# Reading a Kinase Surface, One Mutation at a Time

The problem with this site was that it was greasy and charged at once. Our target was a protein kinase domain-containing protein from Arthropoda, and the sequence we worked with may be just one domain of it. The binder was an 89-residue helical minibinder. Every structure and every binding effect in this talk was computed, and none has been tested at the bench.

Target sequence: MIYVDETDPIDENEEPPFQPRNVHVKKTNPTVEYTLGEELGRGKFGVVRLCFEKKSKKKLAAKFIKTISSQDRKDVEREVEIMCALQHPRLLQLYDAFDDGKNQMCLIMEW

On the target's strands, Leu40, Val48 and Met109 offered oily surface. Around them sat basic residues, including Lys44, Lys63 and Arg78, and acidic ones, including Glu38, Asp75 and Glu79. A binder had to bury the grease while putting the right charge beside each of the others.

Starting binder: MSKREEVRRFIREAEEFAEELLEILQKEEVDEADVELAKKKFETIEKRAKKVKKYSKKAEERISRIERRIDFNISMIAAREALRRRRRQ

Structure prediction before any mutation:
């Protein structure tokens, strides 16, 4: 019988997928679940817009990131992993994520 | 300083900056000075990054990911400042 830590470190041995804290990347357009509003900020790699979750009316931010190449998608996936692996303030938590097959991904963030 | 040490030092500094931006996002309010300082420091980071990225493909990949993270955080800081400004109108 082996009583070593094989079962205890399951969480440590399972590298987080592209699903930080139960967020799955959905293959739909974010406007199915969210109402998009005005642009709040713009960087070199994308734009942040105000958004509201239709079900709860929760005020959130939608970050749209250009993902033209497969490397772009990998970079975004890595960014999401970093955000979830770091002990982020709750004001920056990933709330939802979308990749509808067009050349961008959308990350929904709490403030 | 060796190329390897220069890469390690730069990565540490860039990652620390990314973390500083998260602290700014924790503030109750973000003002124009926060946005301007973040953008100015990022310009300096980008300028230095161009040299260090040329040292290897691995350095380029790691530094580019950090730059994406920095840009993401700055865009969120700018978004919070824009929202604050609009509430005053």
């Amino acid at each position: 019988m082996i009583y070593v830590d094989e079962t205890d470190p399951i969480d440590e041995n399972e590298e987080p997928p592209f699903q930080p804290r139960n967020v799955h990347v959905k293959k739909t357009n974010p406007t199915v679940e969210y109402t998009l509003g005005e642009e709040l900020g713009r960087g070199k790699f994308g734009v942040v817009r105000l958004c509201f979750e239709k079900k709860s009316k929760k005020k959130l931010a939608a970050k749209f990131i250009k993902t033209i190449s497969s490397q772009d998608r990998k970079d975004v996936e890595r960014e999401v992993e970093i955000m979830c692996a770091l002990q982020h303030p709750r004001l920056l938590q990933l709330y939802d994520a979308f990749d509808d097959g067009k050349n961008q991904m959308c990350l929904i963030m709490e403030w | 300083m060796s190329k390897r040490e220069e890469v390690r030092r730069f990565i540490r500094e860039a990652e620390e900056f990314a973390e500083e931006l998260l602290e700014i996002l924790q503030k109750e309010e973000v003002d124009e000075a926060d946005v301007e300082l973040a953008k100015k420091k990022f310009e300096t980071i980008e300028k230095r990054a161009k040299k260090v990225k040329k040292y290897s493909k691995k350095a380029e990949e790691r530094i580019s990911r950090i730059e994406r993270r920095i840009d993401f955080n700055i865009s969120m800081i700018a978004a919070r400042e824009a929202l604050r400004r609009r509430r005053r109108q």

The binder's helix 3 did most of the work, with Glu46 on helix 2 pairing with the target's Lys44. We tried each variant against the parent, meaning the best design so far.

## Leu25Phe + Arg69Met

The Leu25Phe + Arg69Met variant was predicted to be a weaker binder than the parent, so the parent stayed. In the parent, Leu25 on helix 1 only grazed the target's Leu91, and Arg69 on helix 3 only grazed Glu79. The variant's own contacts could not be modeled reliably. Met69 gave up a positive charge near acidic Glu79, which may have hurt, but the two mutations were never separated.

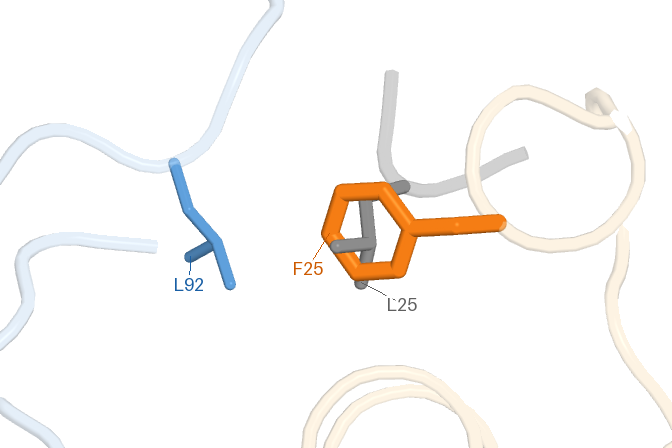
Leu25Phe beside the target's Leu92, with the old side chain in gray, the new one in orange and the target in blue. In every panel, a dashed line is a polar contact in that particular model; the text counts only contacts that most of the models share.

## Leu25Val + Glu67Trp + Met76Phe + Ala82Ile

When we put Leu25Val + Glu67Trp + Met76Phe + Ala82Ile into the binder, predicted affinity for the target fell, and the parent was kept. Met76 had packed against the target's Val48, Leu92 and Met109, and Ala82 against Leu40, while Leu25 and Glu67 had made only marginal contact. The model offered no trustworthy placement for the replacements. Three of the four were larger, so crowding is a possible reason, though no single mutation can be blamed.

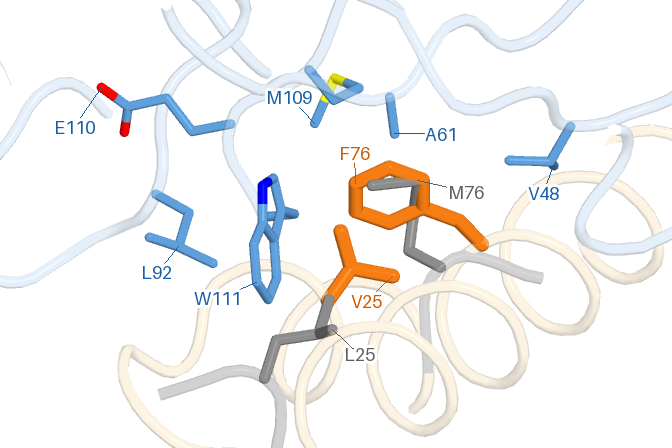
Met76Phe and Leu25Val, with target residues Val48, Ala61, Leu92, Met109, Glu110 and Trp111.

## Gln26Glu + Arg88Ser

As a result of Gln26Glu + Arg88Ser, affinity was predicted to decrease, and the parent carried on. Gln26, on helix 1, had brushed the target's Leu91. Arg88, near the end of helix 3, had held no lasting contact. With the new interface poorly defined, the contacts did not explain the loss.

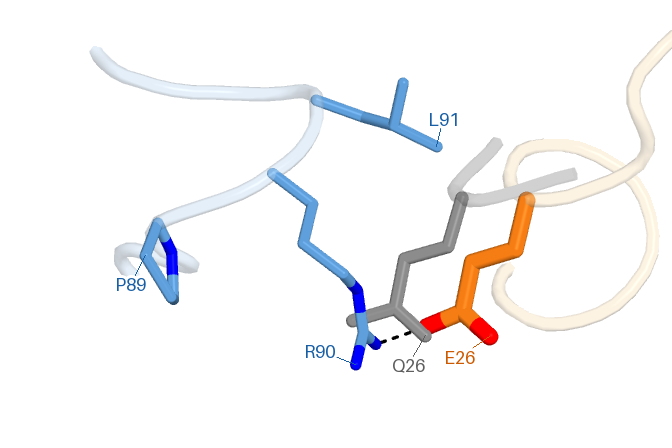
Gln26Glu near the target's Pro89, Arg90 and Leu91.

## Glu61Arg

For the Glu61Arg variant, we'd expect binding to be about on par with the parent's, so the mutation was not carried forward. This was a full charge reversal on helix 3, but neither Glu61 nor Arg61 kept a steady contact with the target. Elsewhere, the binder's Gln26 now packed against the target's Arg90. The likely reason for the small effect is simply that position 61 lay outside the working interface.

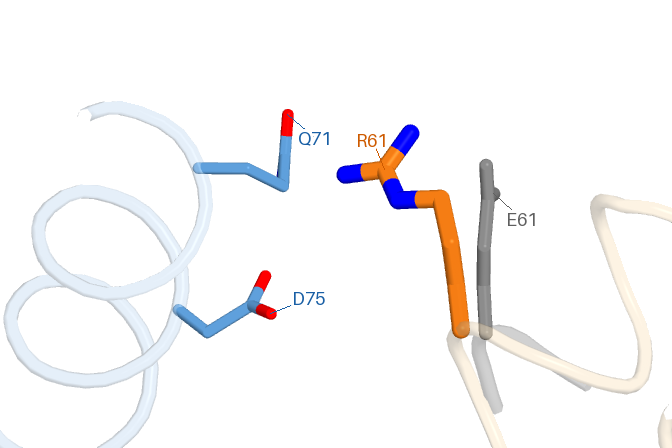
Glu61Arg, with the target's Gln71 and Asp75.

## Glu46Met + Arg69Tyr + Asp71Ala + Arg80Ile

What Glu46Met + Arg69Tyr + Asp71Ala + Arg80Ile produced, where the target was concerned, was far weaker predicted binding. The parent stayed. Glu46 had formed a salt bridge with the target's Lys44. Asp71, on helix 3, had packed on Gly43, Lys44 and Phe45 and hydrogen-bonded to the backbone of the last two. Arg69 had barely reached Glu79, and Arg80 had no steady contact. The new contacts were too uncertain to read, but two negative charges near Lys44 had gone, which probably mattered.

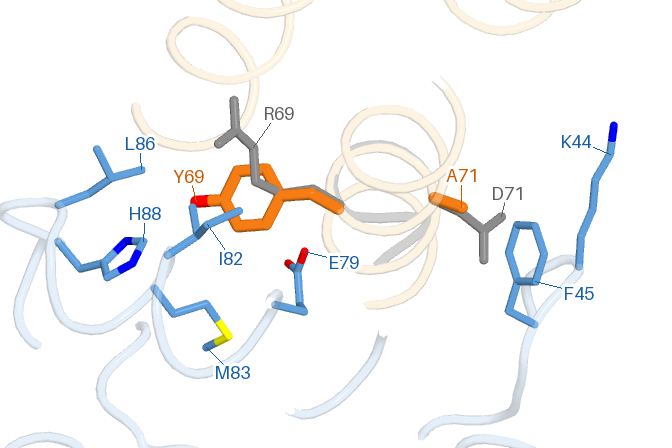
Asp71Ala and Arg69Tyr laid onto the earlier design's pose, with target residues Lys44, Phe45, Glu79, Ile82, Met83, Leu86 and His88.

## Asp71Tyr

With Asp71Tyr, the binder likely ranked far below the parent, which was kept. Here position 71 was changed alone. Asp71's contacts with Gly43, Lys44 and Phe45, including those backbone hydrogen bonds, gave way to an interface the model could not settle. Tyrosine is bulkier and lacks aspartate's negative charge, so it was probably a poor substitute beside Lys44.

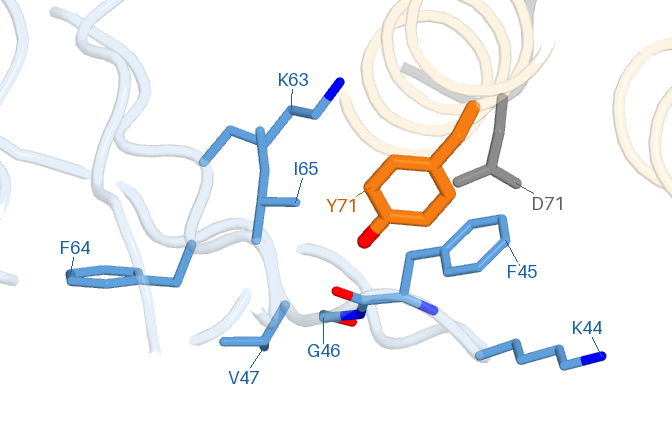
Asp71Tyr among the target's Lys44, Phe45, Gly46, Val47, Lys63, Phe64 and Ile65.

## Glu46Leu + Phe72Lys

The Glu46Leu + Phe72Lys variant was predicted to be a weaker binder than the parent, and neither mutation was kept. Leu46 could not maintain the salt bridge to the target's Lys44. Phe72, on helix 3, had packed on Lys63, Met83 and Met109. Lysine there put a positive charge near Lys63 and among two methionines, a plausible source of trouble. The replacement contacts stayed unresolved, and the pair cannot be split.

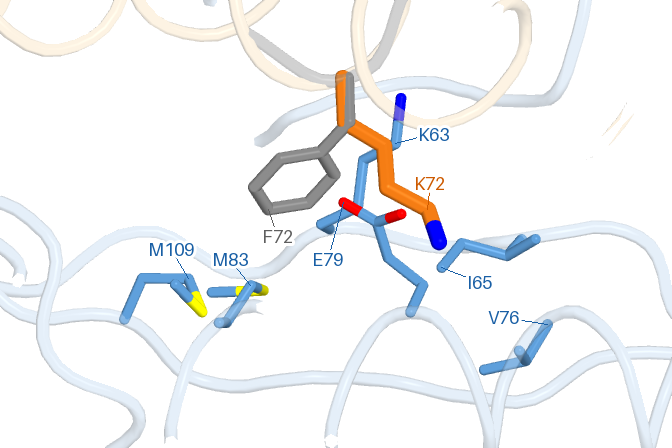
Phe72Lys laid onto the earlier design's pose, with target residues Lys63, Ile65, Val76, Glu79, Met83 and Met109.

## Arg68His + Asn73Asp

When we put Arg68His + Asn73Asp into the binder, predicted affinity for the target fell a long way. The parent remained. Arg68, on helix 3, had packed on the target's Phe45 and paired with Asp72, while Asn73 had no steady partner. No dependable contacts emerged for the variant. Histidine is usually less positively charged than arginine, so a weakened pairing with Asp72 is a reasonable guess, with Asn73Asp's share unknown.

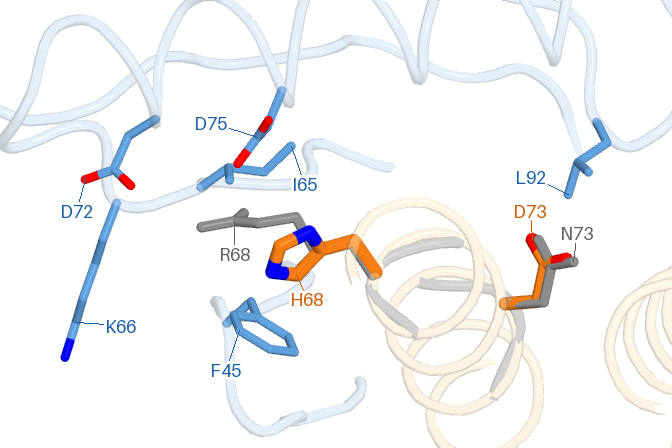
Arg68His and Asn73Asp laid onto the earlier design's pose, with target residues Phe45, Ile65, Lys66, Asp72, Asp75 and Leu92.

## Asp71Arg + Ser75Glu

As a result of Asp71Arg + Ser75Glu, affinity was predicted to decrease sharply, leaving the parent in place. Asp71 had been the residue holding Gly43, Lys44 and Phe45, and Ser75, one turn further along helix 3, had hydrogen-bonded to Lys63. Neither new side chain could be placed with confidence. Arg71 would bring positive charge toward Lys44, and that repulsion may have contributed.

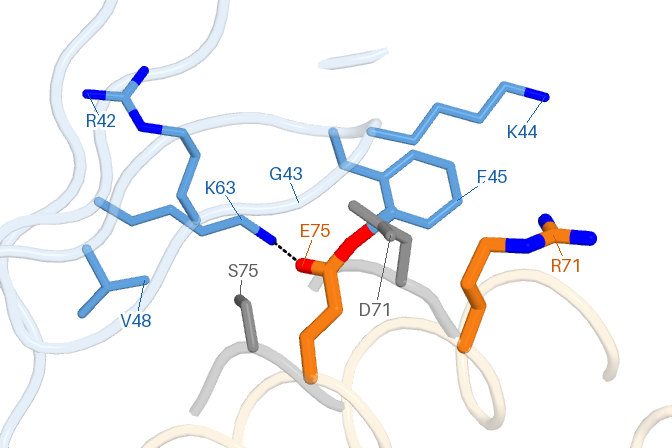
Ser75Glu and Asp71Arg, with the target's Arg42, Gly43, Lys44, Phe45, Val48 and Lys63.

## Phe42Leu + Arg65Ala + Ser75Ala + Ala82Lys

For the Phe42Leu + Arg65Ala + Ser75Ala + Ala82Lys variant, we'd expect binding to be far weaker than the parent's, so all four were dropped. Phe42, on helix 2, had no steady contact. On helix 3, Arg65 had sat near the like-charged Arg78, Ser75 had hydrogen-bonded to Lys63, and Ala82 had packed on Leu40. Without a clear picture of the new interface, the size of the drop could not be traced to any one of them.

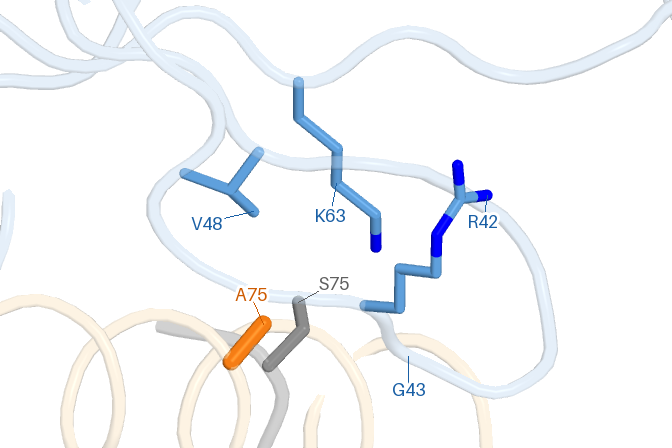
Ser75Ala, with the target's Arg42, Gly43, Val48 and Lys63.

## Arg68Gln + Asp71Arg

What Arg68Gln + Asp71Arg produced, where the target was concerned, was far weaker predicted binding, and the parent held. Arg68 had given packing on Phe45 and a salt bridge with Asp72; Asp71 had given its cluster of contacts around Lys44. The model could not say what replaced them. Both changes worked against the target's local charges, one by removing a positive charge near Asp72 and the other by adding one near Lys44, which probably explains some of the loss.

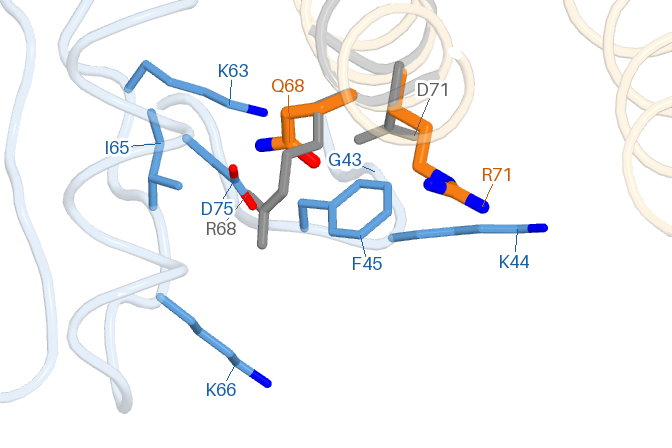
Arg68Gln and Asp71Arg laid onto the earlier design's pose, with target residues Gly43, Lys44, Phe45, Lys63, Ile65, Lys66 and Asp75.

## Glu46Asp + Arg65Tyr + Arg69Lys + Ala82Arg

With Glu46Asp + Arg65Tyr + Arg69Lys + Ala82Arg, the binder likely ranked below the parent, which went forward unchanged. Glu46 had paired with Lys44, Arg65 had faced Arg78, Arg69 had touched Glu79 lightly, and Ala82 had packed on Leu40. Two of these swaps, at 46 and 69, even preserved the charge. The new contacts were unclear, so the loss had no assignable cause.

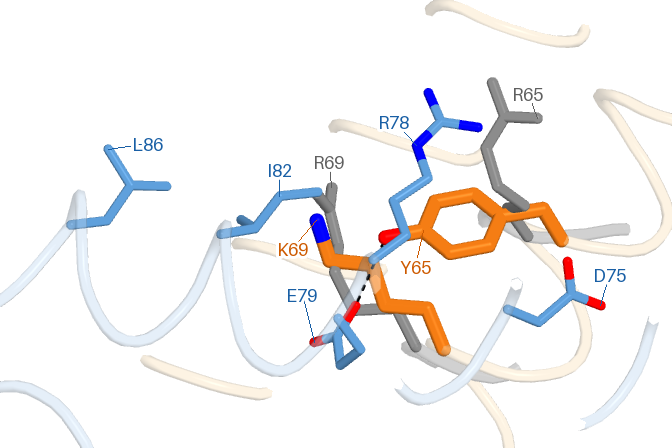
Arg65Tyr and Arg69Lys, with the target's Asp75, Arg78, Glu79, Ile82 and Leu86.

## Arg68Gln

The Arg68Gln variant was predicted to be a weaker binder than the parent, so Arg68 stayed. This time nothing else changed. Arg68's packing on Phe45 and its salt bridge with Asp72 were replaced by contacts too uncertain to describe. Glutamine is polar but uncharged and cannot form that salt bridge, which is the likely reason.

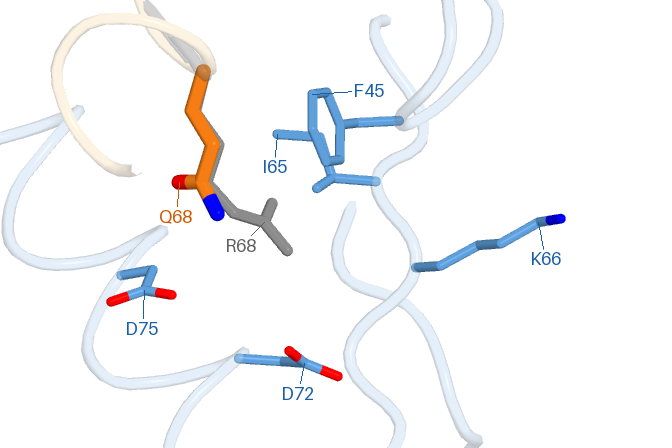
Arg68Gln laid onto the earlier design's pose, with target residues Phe45, Ile65, Lys66, Asp72 and Asp75.

## Lys3Glu + Lys39Arg + Phe72Met + Ala82Lys

When we put Lys3Glu + Lys39Arg + Phe72Met + Ala82Lys into the binder, predicted affinity for the target rose, and all four mutations entered the new parent. Position 3, on helix 1, touched nothing before or after. Arg39, on helix 2, just reached the target's Arg42. Met72 kept Phe72's packing on Lys63 but not on Met83 or Met109. Lys82 kept the packing on Leu40 and added a salt bridge with Glu38 and a hydrogen bond to the backbone of Glu39. That new charge pairing may have helped, but Ala82Lys had also appeared in a losing set, and the four were not tested apart.

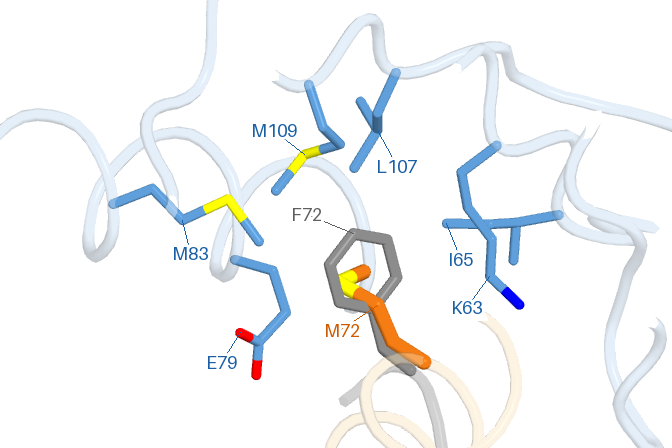
Phe72Met, with the target's Lys63, Ile65, Glu79, Met83, Leu107 and Met109.

## Arg65Glu

As a result of Arg65Glu, affinity was predicted to increase, and the mutation joined the parent. Arg65 had sat close to the target's Arg78, positive against positive. Glu65 packed on Asp75 instead, and the binder's Arg68 gained a salt bridge with Asp75, although Lys82 lost its hydrogen bond to the backbone of Glu39. Removing the clash of like charges with Arg78 is the likeliest reason, and here a single mutation earned the credit.

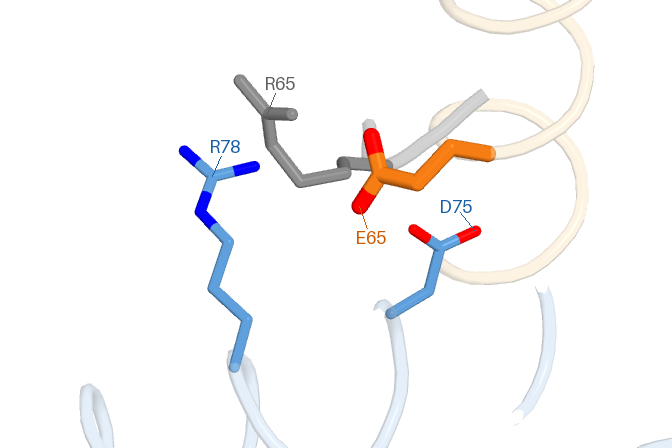
Arg65Glu, with the target's Asp75 and Arg78.

## Ala14Leu + Ser75Ala

For the Ala14Leu + Ser75Ala variant, we'd expect binding to be stronger than the parent's, so both mutations were carried forward. Position 14, on helix 1, never touched the target. Ser75 had by now been hydrogen-bonding to the backbone of Gly43; Ala75 packed on Arg42 instead. Glu65 gained a salt bridge with Arg78 and Met72 packed on Val47, while Met76 lost its packing on Lys63. The extra salt bridge may have outweighed the lost hydrogen bond, but the two mutations' shares stayed unknown.

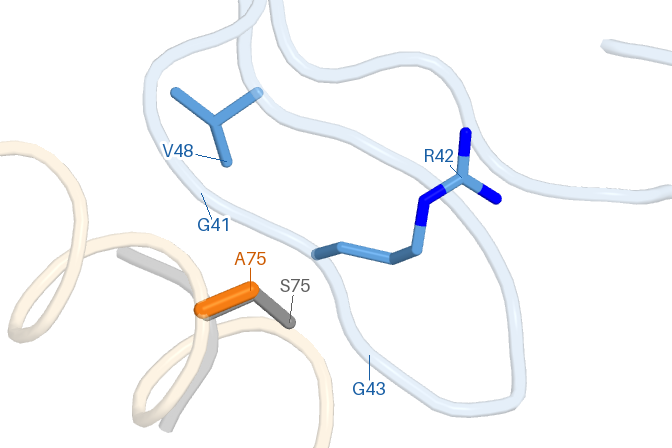
Ser75Ala, with the target's Gly41, Arg42, Gly43 and Val48.

## Leu22Phe + Gln26His + Glu46Asp + Lys82Met

What Leu22Phe + Gln26His + Glu46Asp + Lys82Met produced, where the target was concerned, was far weaker predicted binding, and the parent stayed. Helix 1 actually looked busier: Phe22 packed on Leu91, and His26 packed on Leu91 and Leu92 with a hydrogen bond to the backbone of Leu92. The losses lay elsewhere. Asp46 no longer paired with Lys44, perhaps because its side chain is shorter, and Met82 only skimmed Leu40. Arg69, Ala79 and Leu83 also lost packing on Glu79, Trp111 and Lys59. The combination hides which mutation did the damage.

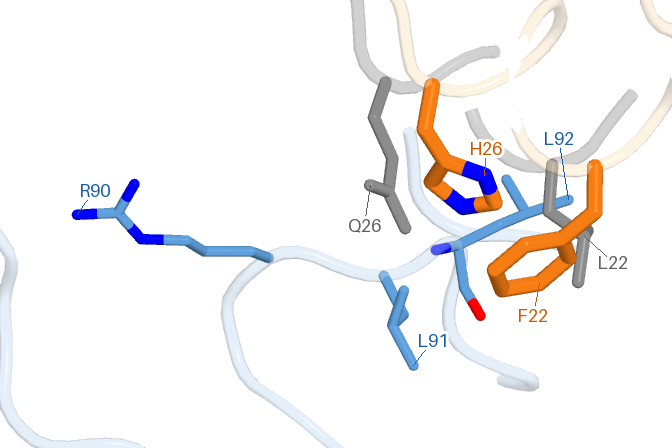
Gln26His and Leu22Phe, with the target's Arg90, Leu91 and Leu92.

## Arg4Glu + Arg9Glu

With Arg4Glu + Arg9Glu, the binder likely ranked alongside the parent, so neither was adopted. Both positions lay on helix 1, away from the target before and after. The model did lose the salt bridge between Glu65 and Arg78, yet predicted binding hardly moved. Distance from the target probably explains why even two charge reversals mattered so little.

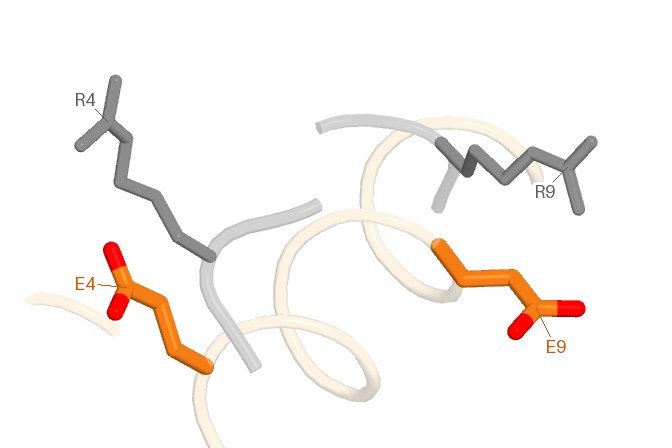
Arg4Glu and Arg9Glu, with no target residue close enough to be drawn.

## What this target wants from a binder

The best design overall was the parent that came out of Ala14Leu + Ser75Ala. It also carried Lys3Glu, Lys39Arg, Phe72Met, Ala82Lys and Arg65Glu, and was predicted to bind far more strongly than the start.

Final binder: MSEREEVRRFIRELEEFAEELLEILQKEEVDEADVELARKKFETIEKRAKKVKKYSKKAEERISEIERRIDMNIAMIAAREKLRRRRRQ

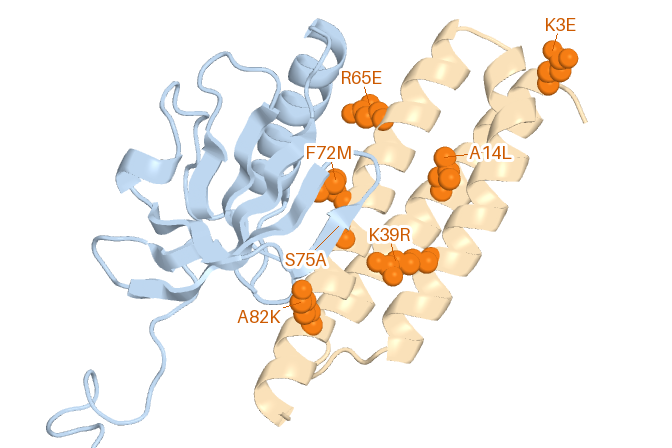
The whole final complex, with the target in pale blue, the binder in pale orange and the side chains that differ from the start as orange spheres.

The predictions favor a helix 3 that matches the target's charges one by one. The clearest lessons come from mutations made alone. Position 71 wants aspartate beside the target's Lys44: tyrosine alone was far worse, and alanine and arginine fell in mixed sets. Position 68 wants arginine; glutamine alone was worse. Position 65 favors glutamate near Arg78, where arginine faced its own charge.

Other lessons are softer. Glutamate at 46 pairs with Lys44, and every set that replaced it lost, though never in isolation. Arginine at 69 has a similar record near Glu79. Position 72 seems to suit a hydrophobic side chain; methionine arrived in an improving set, lysine in a losing one. Alanine at 75 and lysine at 82 each appeared in both winning and losing company, so they look acceptable in the final design rather than proven. In that design Lys82 packs on Leu40, while Arg86 holds the salt bridge with Glu38. Met76 and Ala79 cover the oily surface around Val48 and Trp111, and the one set that enlarged Met76 to phenylalanine lost.

So the predictions advise against placing positive charge near Lys44 or Arg78, and against giving up the acidic partners of Lys44. Charge changes at 61, or at 4 and 9 together, did little, so the effort is better spent where the binder meets the target.